Tuning a nanobody against a halobacterial DUF59 protein

A glutamate on a helix near the C-terminus stands out at this site, within reach of a run of the nanobody's CDR2 residues. The target is a DUF59 domain-containing protein from Halobacteria, possibly just one domain of it. All structures here are predicted, and each outcome is inferred from a model's score for the interface rather than measured.

Target: MSLLGGSEPEFDPVDAFTPDHLPEPGPFVREHDVLAGARHATVHEHVTDAFEEHDVYDATFGYNLARLSLDPRHPDAGFRYAEAADNGSDDVVLRVEFTPTTAFCPQAEPLAVGALRALRSTSEITHDAVELRIAERADNADQINERLATLSADGP

Starting nanobody: QVQLVESGGGSVQAGGSLRLSCAASGYTSSIVAVAWFRQAPGKGDERVAVIGTKYGSTNYADSVKGRFTISQDNAKNTVYLQMNSLKPEDTALYYCASLSIDSYGRKFDNWGQGTQVTVSS

Predicted structure:
């Protein structure tokens, strides 16, 4: 035991995949090819690597967003992934749904924007495009998702 | 279902200003964002500015930040592009596009025909 007494949160191992520690798929991913098992774990590794590389830091909880899915205190928070075909092409879009720990978080918008920017900057994600939306749990999800759409929506 | 008509293009000298309008008609309640794109001679399409219709979120191409402003008048179903400090490089066909409410929309799916902007030195 390197640290005890609850001064630091205890996290699950980074290579764990635990269905009970994943959020339910919400509207952004539910009707697409939702990733599970090894496919989820592989994409999740690339996503968390991007968050660490770009310092996507949650000032409210004091740790990098990469660690959210490893926090057993919030088993229904984290990320879900789906692959969707882009209409009229062979392109594959990675859809990322971010479920925050609480309904109200003053950092939710800058955190979601930072997460999207990190995902669009990394070479580790090999999909043709990546989109991120925050889940309905957030009180202001609709407003944050408008902001995210204006950053990511594309032309022909 | 949705029709977009641009107006306000024309010729102006460098340093001048123009305001473009994008008037929407039809099922305009389905529109969640409107963008201005431009196509310069010999170049691909460039997304210039985007506005979300409900909350007014905006995004701009780096090439126009500080010079162009996108805005909306939802009572008139019209989106504007105010273009200040125009440069010859801004010469292009400008056209608007709308993003439908369809599952958080991935690509703009309604397009106007465009209005020409010519900036002479």
């Amino acid at each position: 035991m390197s640290l005890l007494g609850g001064s630091e949160p205890e996290f699950d191992p980074v290579d764990a995949f635990t269905p009970d520690h994943l959020p339910e798929p919400g509207p952004f991913v539910r009707e697409h090819d939702v990733l599970a098992g090894a496919r989820h774990a592989t994409v999740h590794e690339h996503v968390t690597d991007a968050f660490e590389e770009h310092d996507v830091y949650d000032a409210t909880f004091g740790y990098n967003l990469a660690r959210l899915s490893l926090d057993p205190r919030h088993p229904d928070a984290g990320f879900r992934y789906a692959e969707a075909a882009d209409n009229g092409s062979d392109d594959v879009v990675l859809r990322v749904e971010f479920t925050p720990t609480t309904a109200f978080c003053p950092q939710a918008e800058p955190l979601a924007v930072g997460a999207l920017r990190a995902l669009r900057s990394t070479s580790e994600i090999t999909h043709d495009a990546v989109e991120l939306r925050i889940a309905e749990r957030a009180d202001n999800a609709d407003q944050i998702n408008e902001r995210l759409a204006t950053l990511s929506a594309d032309g022909p | 279902q949705v029709q977009l008509v641009e107006s306000g293009g024309g010729s102006v000298q460098a340093g001048g200003s123009l305001r473009l309008s994008c008037a929407a008609s039809g099922y305009t309640s389905s529109i969640v964002a409107v963008a201005w794109f431009r196509q310069a001679p010999g170049k691909g399409d460039e997304r210039v500015a985007v506005i979300g219709t409900k909350y007014g979120s905006t995004n701009y191409a780096d090439s126009v930040k500080g010079r162009f402003t996108i805005s909306q008048d939802n009572a008139k179903n019209t989106v504007y592009l105010q273009m200040n400090s125009l440069k010859p490089e801004d010469t292009a066909l400008y056209y608007c596009a709308s993003l439908s409410i369809d599952s958080y929309g991935r690509k703009f799916d309604n397009w106007g025909q465009g209005t020409q902007v010519t900036v002479s030195s």

Numbering is sequential along each chain, not by an antibody scheme. Substituted residues belong to the binder, and the partners they touch belong to the target. The starting design is our first running best.

1. Problem: Tyr55 in CDR2 lies against target Asp142, Gln143 and Glu146, hydrogen bonding to Asp142. Phe108 in CDR3 rests on Ala153 and Asp154. What do p.Tyr55Lys and p.Phe108Met do? Solution: The candidate scores far below the running best, with no reliable pose. Flexible chains may be poor replacements for these rings, though either substitution could be responsible.

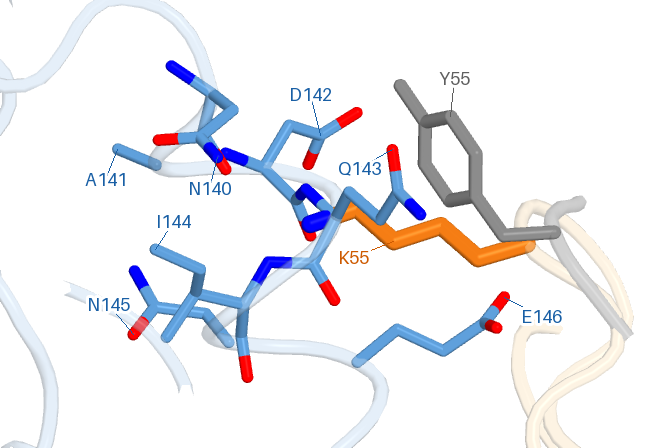
The p.Tyr55Lys substitution, overlaid on the earlier pose by target Asp142, Gln143 and Glu146, with the old side chain gray, the new orange and the target blue. In every panel, a dashed line is a polar contact in that particular model; a bond that most other predictions lack is treated as absent in the text.

2. Problem: In CDR3, Ile101 has no steady partner, Tyr104 grazes target Asn145 and Gly105 grazes Arg133. How do p.Ile101Arg, p.Tyr104Ser and p.Gly105Gln fare? Solution: Predicted binding is stronger, and all three carry forward. Gln105 brushes Arg133, Ala149 and Ala153, while the other two hold no steady contact. Such faint contacts do not explain the gain.

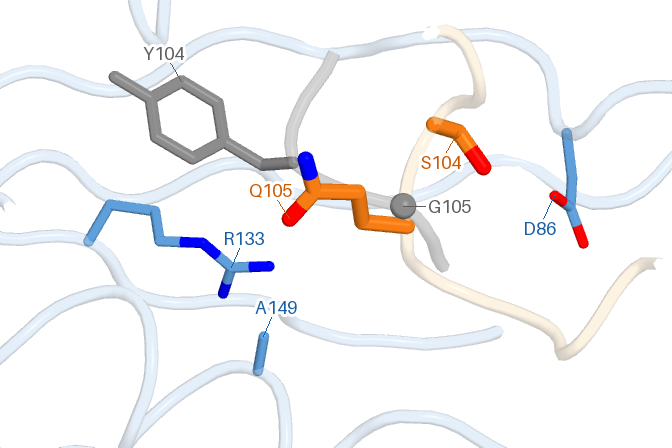
The p.Tyr104Ser and p.Gly105Gln substitutions near target Asp86, Arg133 and Ala149, with the old binder overlaid on the candidate's pose.

3. Problem: Ser57 in CDR2 hydrogen bonds to target Glu146 and touches Arg147, while Gln105 makes only glancing contacts. What follows from p.Ser57Leu and p.Gln105Leu? Solution: The candidate ranks far lower. Leu57 keeps its backbone bond to Glu146 but lacks the hydroxyl, and Leu105 meets Phe28. The binder's Tyr55 and Arg47 each lose a hydrogen bond. We cannot separate the two leucines' effects here.

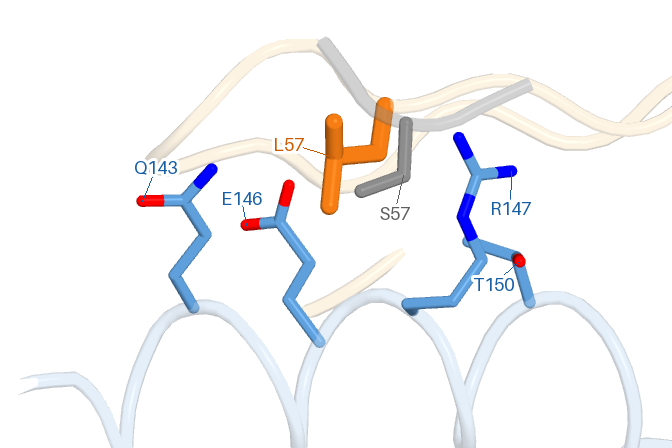
The p.Ser57Leu substitution beside target Glu146 and Arg147.

4. Problem: In CDR2, Gly56 bonds through its backbone to target Glu146, and Asn59 touches Leu151. Leu99 in CDR3 rests on Ala153. What comes of p.Gly56Lys, p.Asn59Gln and p.Leu99Phe? Solution: This candidate is far inferior by the score and has no trustworthy pose. All three side chains grow, so crowding is plausible.

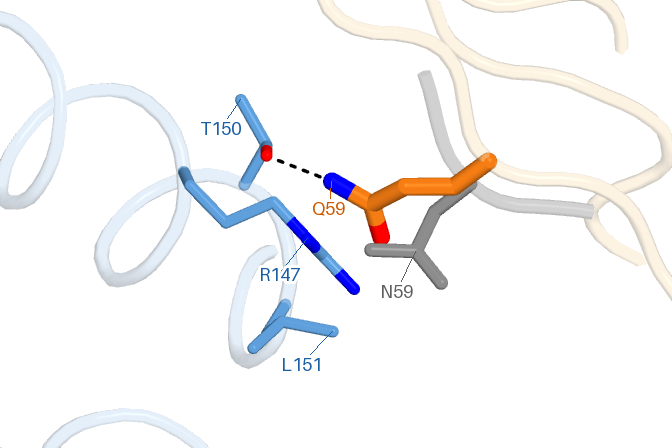
The p.Asn59Gln substitution near target Arg147, Thr150 and Leu151.

5. Problem: Ala33 in CDR1 grazes target Thr150, and Tyr55 covers the helix. Arg106 in CDR3 forms a salt bridge with Asp86 and touches Val93, Ala129 and Glu131. What about p.Ala33Thr, p.Tyr55His and p.Arg106Asn? Solution: Predicted binding is much weaker, and placement is uncertain. Smaller polar residues at 55 and 106 may cover too little surface.

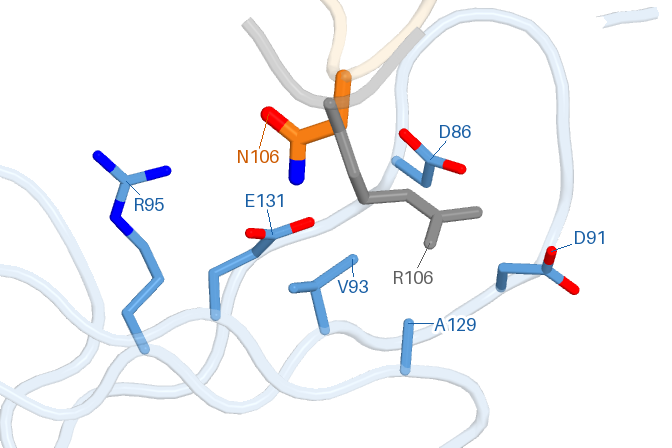
The p.Arg106Asn substitution, overlaid on the earlier pose by target Asp86, Val93 and Glu131.

6. Problem: Ile51 in CDR2 skims target Thr150, while Arg106 and Lys107 both pair with Asp86. Where do p.Ile51Phe, p.Arg106Leu and p.Lys107His lead? Solution: The candidate scores far lower. Phe51 finds no steady partner, Leu106 touches Val93 and Glu131, and His107 hydrogen bonds to Asp86. Losing both salt bridges together may be costly, and binder Phe108 also gives up its backbone bond to Asp154.

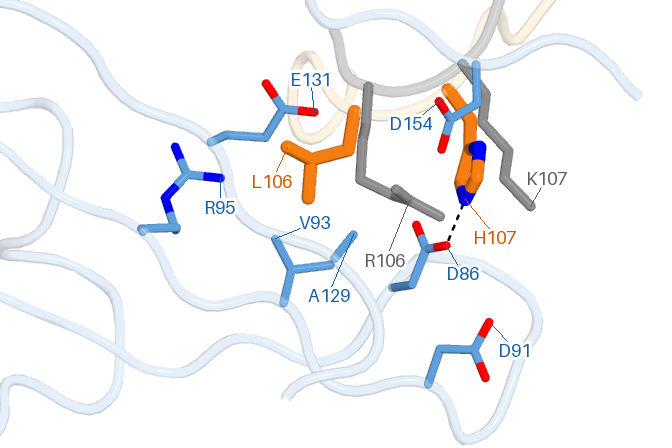
The p.Arg106Leu and p.Lys107His substitutions near target Asp86, Val93 and Glu131.

7. Problem: Ser57 offers its hydroxyl to target Glu146, and Leu99 sits against Ala153. How do p.Ser57Val and p.Leu99Met compare? Solution: They rank far below the running best. Val57 adds contact with Thr150 but has no hydroxyl, and Met99 only grazes Ala149. Binder Arg47, Asn59 and Phe108 lose contacts too, suggesting a looser hold on the target's C-terminal stretch.

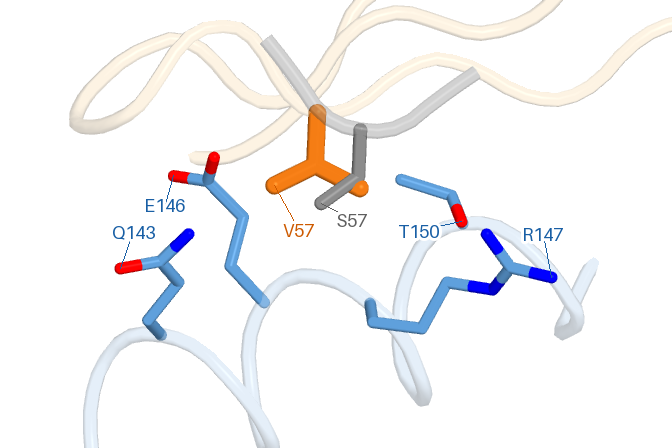
The p.Ser57Val substitution beside target Glu146, Arg147 and Thr150.

8. Problem: Tyr55 and Gly56 both make backbone bonds to target Glu146. What happens with p.Tyr55Phe and p.Gly56Phe? Solution: Predicted binding is far weaker, with no dependable pose. Position 55 loses only a hydroxyl, so the ring replacing glycine is the likelier culprit. Glycine permits tight turns that other residues strain to make.

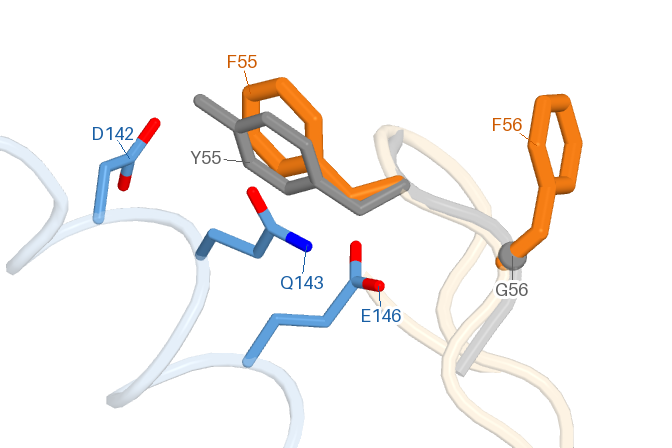
The p.Tyr55Phe and p.Gly56Phe substitutions, overlaid on the earlier pose by target Asp142, Gln143 and Glu146.

9. Problem: In CDR2, Ile51 grazes target Thr150, Gly52 grazes Glu146 and Thr150, and Lys54 forms a salt bridge with Asp142. What do p.Ile51Leu, p.Gly52Ile and p.Lys54His bring? Solution: The result is far inferior by the score and cannot be placed reliably. Isoleucine may crowd the helix, and histidine, mostly neutral, is a poor partner for aspartate compared with lysine.

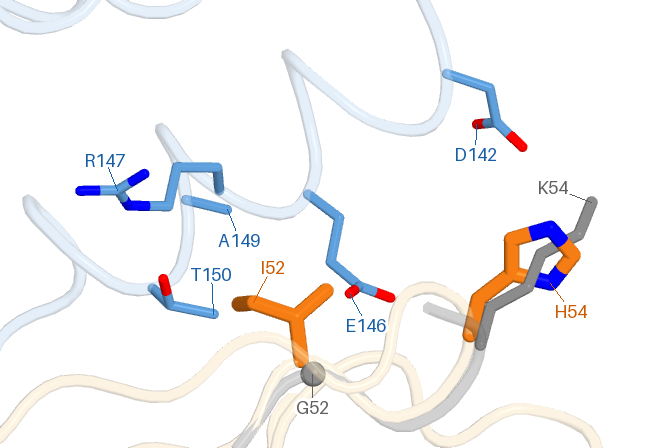
The p.Lys54His and p.Gly52Ile substitutions, overlaid on the earlier pose by target Asp142, Glu146 and Thr150.

10. Problem: Tyr55 lies along target Asp142, Gln143 and Glu146, Asn59 meets Leu151, and Leu99 meets Ala153. How do p.Tyr55Trp, p.Asn59Ile and p.Leu99Phe score? Solution: Far below the running best, without a credible pose. The larger rings may not fit, and isoleucine removes a polar group.

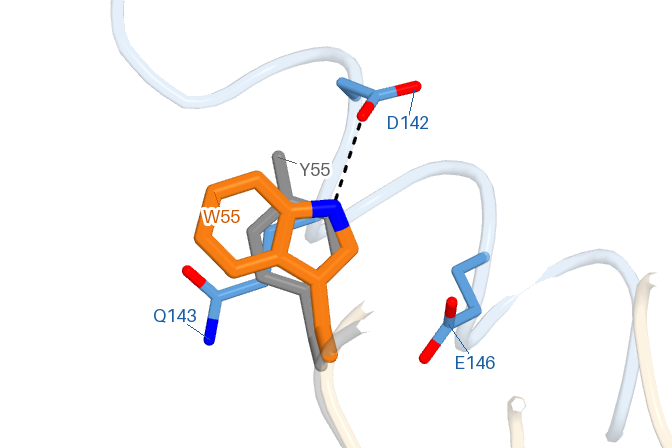
The p.Tyr55Trp substitution near target Asp142, Gln143 and Glu146.

11. Problem: Gly52 skims the helix, Lys54 pairs with target Asp142, and Gly56 bonds to Glu146. What is the effect of p.Gly52Leu, p.Lys54Gln and p.Gly56Ser? Solution: The candidate ranks much lower, and the model settles on no pose. Filling both glycine positions while removing the charge probably disrupts the loop's fit.

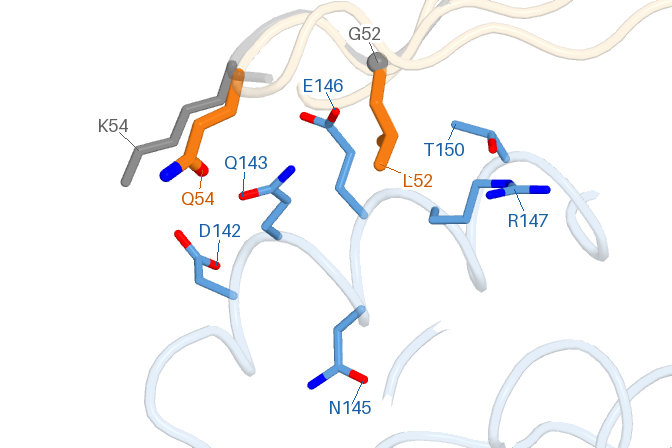
The p.Gly52Leu and p.Lys54Gln substitutions, overlaid on the earlier pose by target Asp142, Glu146 and Thr150.

12. Problem: Ser57 bonds to target Glu146, while Arg106 pairs with Asp86 and makes a backbone bond to Asp154. How do p.Ser57Leu and p.Arg106Ile perform? Solution: The candidate is superior by the score and becomes the running best. Leu57 spreads over Gln143, Glu146 and Arg147. Ile106 meets Phe28, Arg95 and Glu131, and the backbones of binder Ser103 and Ser104 now bond to Arg95. Nonpolar packing and a reseated CDR3 seem to outweigh the lost polar contacts. Leu57 also appeared in candidate 3, so its companion substitution matters.

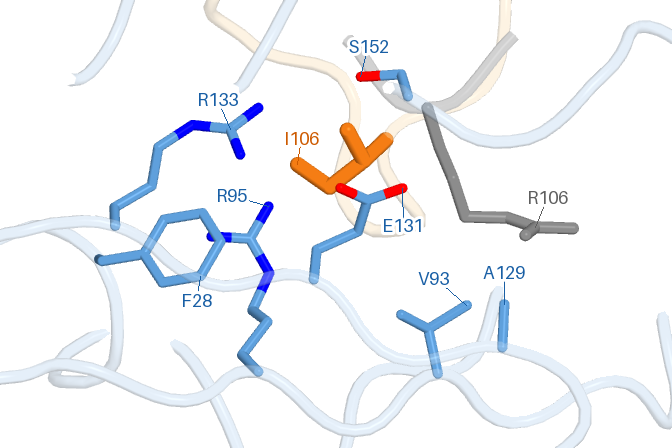
The p.Arg106Ile substitution among target Phe28, Arg95 and Glu131.

13. Problem: Lys54 pairs with target Asp142, Leu57 covers the helix, and Ser104 bonds to Arg95. What results from p.Lys54Arg, p.Leu57Val and p.Ser104Gly? Solution: Predicted binding is much weaker. Arg54 keeps the salt bridge, but Val57 no longer reaches Gln143 and Gly104 only brushes Arg95. Binder Ser103 loses its Arg95 bond as well, perhaps because glycine loosens the loop.

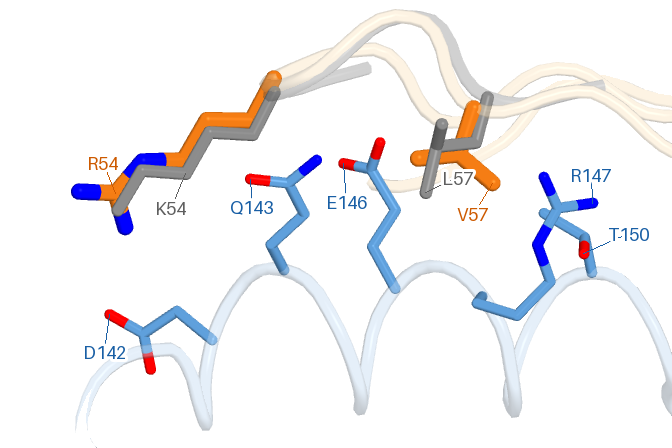
The p.Leu57Val and p.Lys54Arg substitutions beside target Asp142, Gln143 and Glu146.

14. Problem: Asn59 now hydrogen bonds to the backbone of target Thr150, Lys54 holds Asp142, and Ser104 holds Arg95. What about p.Lys54Arg, p.Asn59Asp and p.Ser104Phe? Solution: This scores far lower. The salt bridge survives, but Asp59 merely grazes Arg147, Phe104 moves to His32, and binder Gln105 loses several contacts. Aspartate lacks asparagine's hydrogen bond donor, which may explain the lost Thr150 bond.

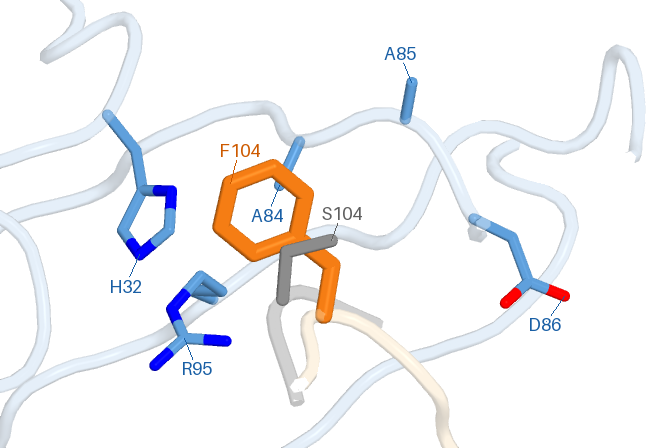
The p.Ser104Phe substitution near target His32 and Arg95.

15. Problem: Leu57 rests on the helix, Leu99 grazes target Ala149 and Ser152, and Ile106 sits against Phe28, Arg95 and Glu131. How do p.Leu57Gln, p.Leu99Phe and p.Ile106Trp rank? Solution: Far lower, with no reliable placement. Tryptophan may be too large, and every candidate with Phe99 has lacked a clear pose, though always alongside other substitutions.

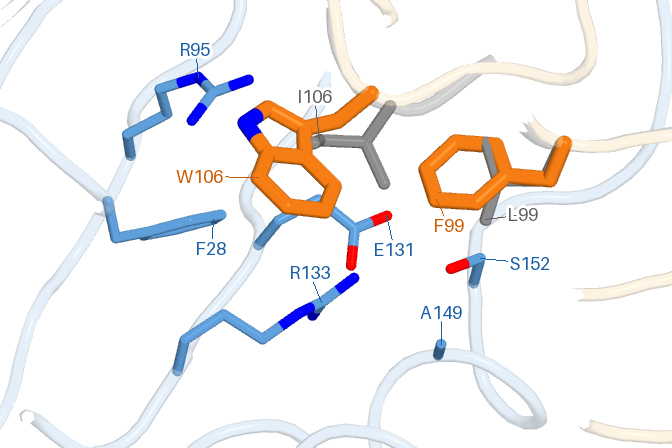
The p.Ile106Trp and p.Leu99Phe substitutions, overlaid on the earlier pose by target Phe28, Arg95 and Ala149.

16. Problem: Gln105 now bonds to the backbones of target Ala84 and Asp91, Gly52 skims the helix, and Asn59 holds Thr150. What follows from p.Gly52Arg, p.Asn59Asp and p.Gln105Arg? Solution: The candidate is far inferior by the score, its pose unresolved. Two hydrogen bonding amides are gone, and arginine may find no room at 52.

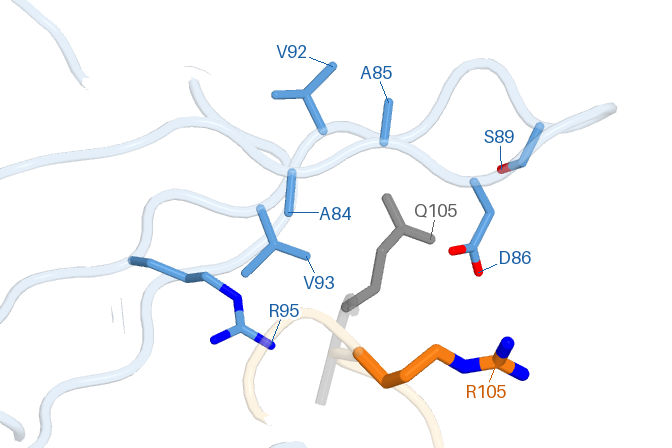
The p.Gln105Arg substitution, overlaid on the earlier pose by target Ala84, Asp86 and Val93.

17. Problem: Tyr55 covers the helix, Gln105 touches target Ala85, Asp86, Asp91 and Val93, and Ile106 meets Phe28. Where do p.Tyr55Leu, p.Gln105Thr and p.Ile106Ser leave us? Solution: With far weaker predicted binding and a different pose. Leu55 lands on target Val56 and Gly114, while Thr105 and Ser106 lie by target Phe11 and Arg67. Trimming both loops probably removes too much of the original grip.

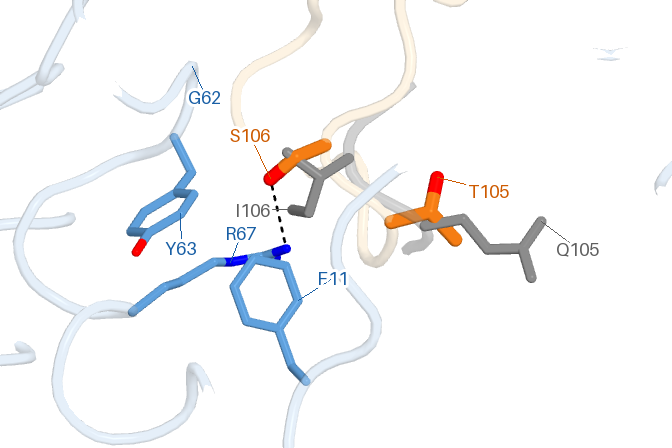
The p.Gln105Thr and p.Ile106Ser substitutions near target Phe11 and Arg67, with the old binder overlaid on the candidate's pose.

18. Problem: Gln105 bonds to target Ala84 and Asp91, while Phe108 now only brushes Ala153. What do p.Gln105Leu and p.Phe108Tyr do? Solution: The candidate scores below the running best. Tyr108 packs against Ala153, but Leu105 shifts to Phe28 and Glu131, and binder Ser103 and Ser104 release Arg95. Leucine has no amide to offer, and it also featured in candidate 3, so glutamine seems better suited.

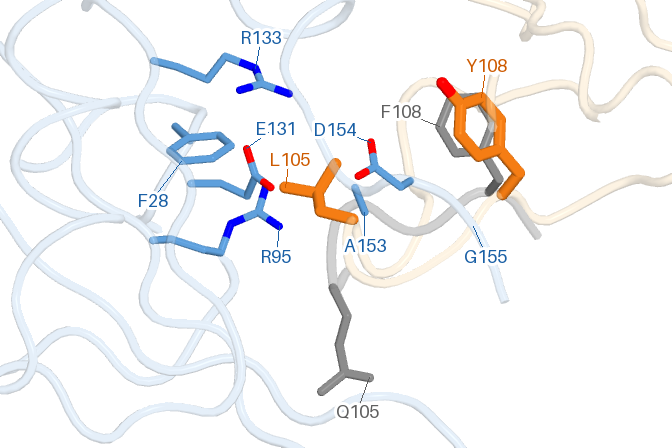
The p.Gln105Leu and p.Phe108Tyr substitutions near target Phe28, Glu131 and Ala153.

The overall best is candidate 12, carrying p.Ser57Leu, p.Ile101Arg, p.Tyr104Ser, p.Gly105Gln and p.Arg106Ile. It ranks higher than the start, and its interface is predicted with confidence.

Final nanobody: QVQLVESGGGSVQAGGSLRLSCAASGYTSSIVAVAWFRQAPGKGDERVAVIGTKYGLTNYADSVKGRFTISQDNAKNTVYLQMNSLKPEDTALYYCASLSRDSSQIKFDNWGQGTQVTVSS

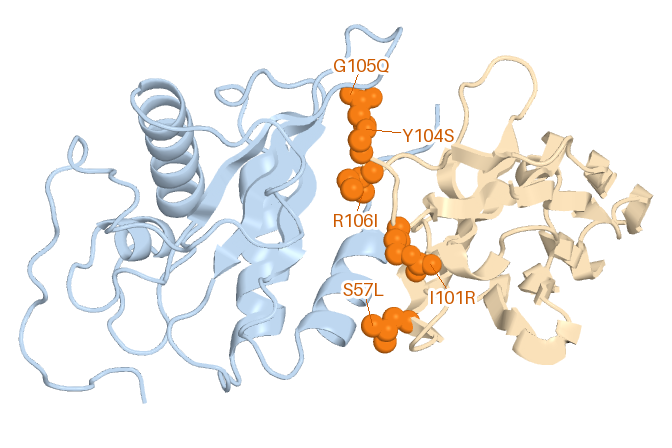
The final complex, with the target pale blue, the binder pale orange and side chains that differ from the start as orange spheres.

What does this target want? The predictions favor a CDR2 whose backbone, from 54 to 57, hydrogen bonds to target Glu146. Around it they favor lysine at 54 for Asp142, tyrosine at 55 and leucine at 57 along the helix, asparagine at 59 for Thr150, and glycines at 52 and 56.

In CDR3 they favor serines at 103 and 104 with backbones bonded to target Arg95, a glutamine amide at 105 for the Ala84 and Asp91 backbones, isoleucine at 106 against Phe28, and lysine at 107 for Asp91. The binder's framework residues Phe37, Arg47 and Trp111, never varied, hold the target's C-terminal tail.

The predictions disfavor filling the CDR2 glycines, replacing Tyr55, phenylalanine at 99, leucine at 105, and removing the positive charges at 106 and 107 together. Because every candidate combines substitutions, each of these preferences remains an inference.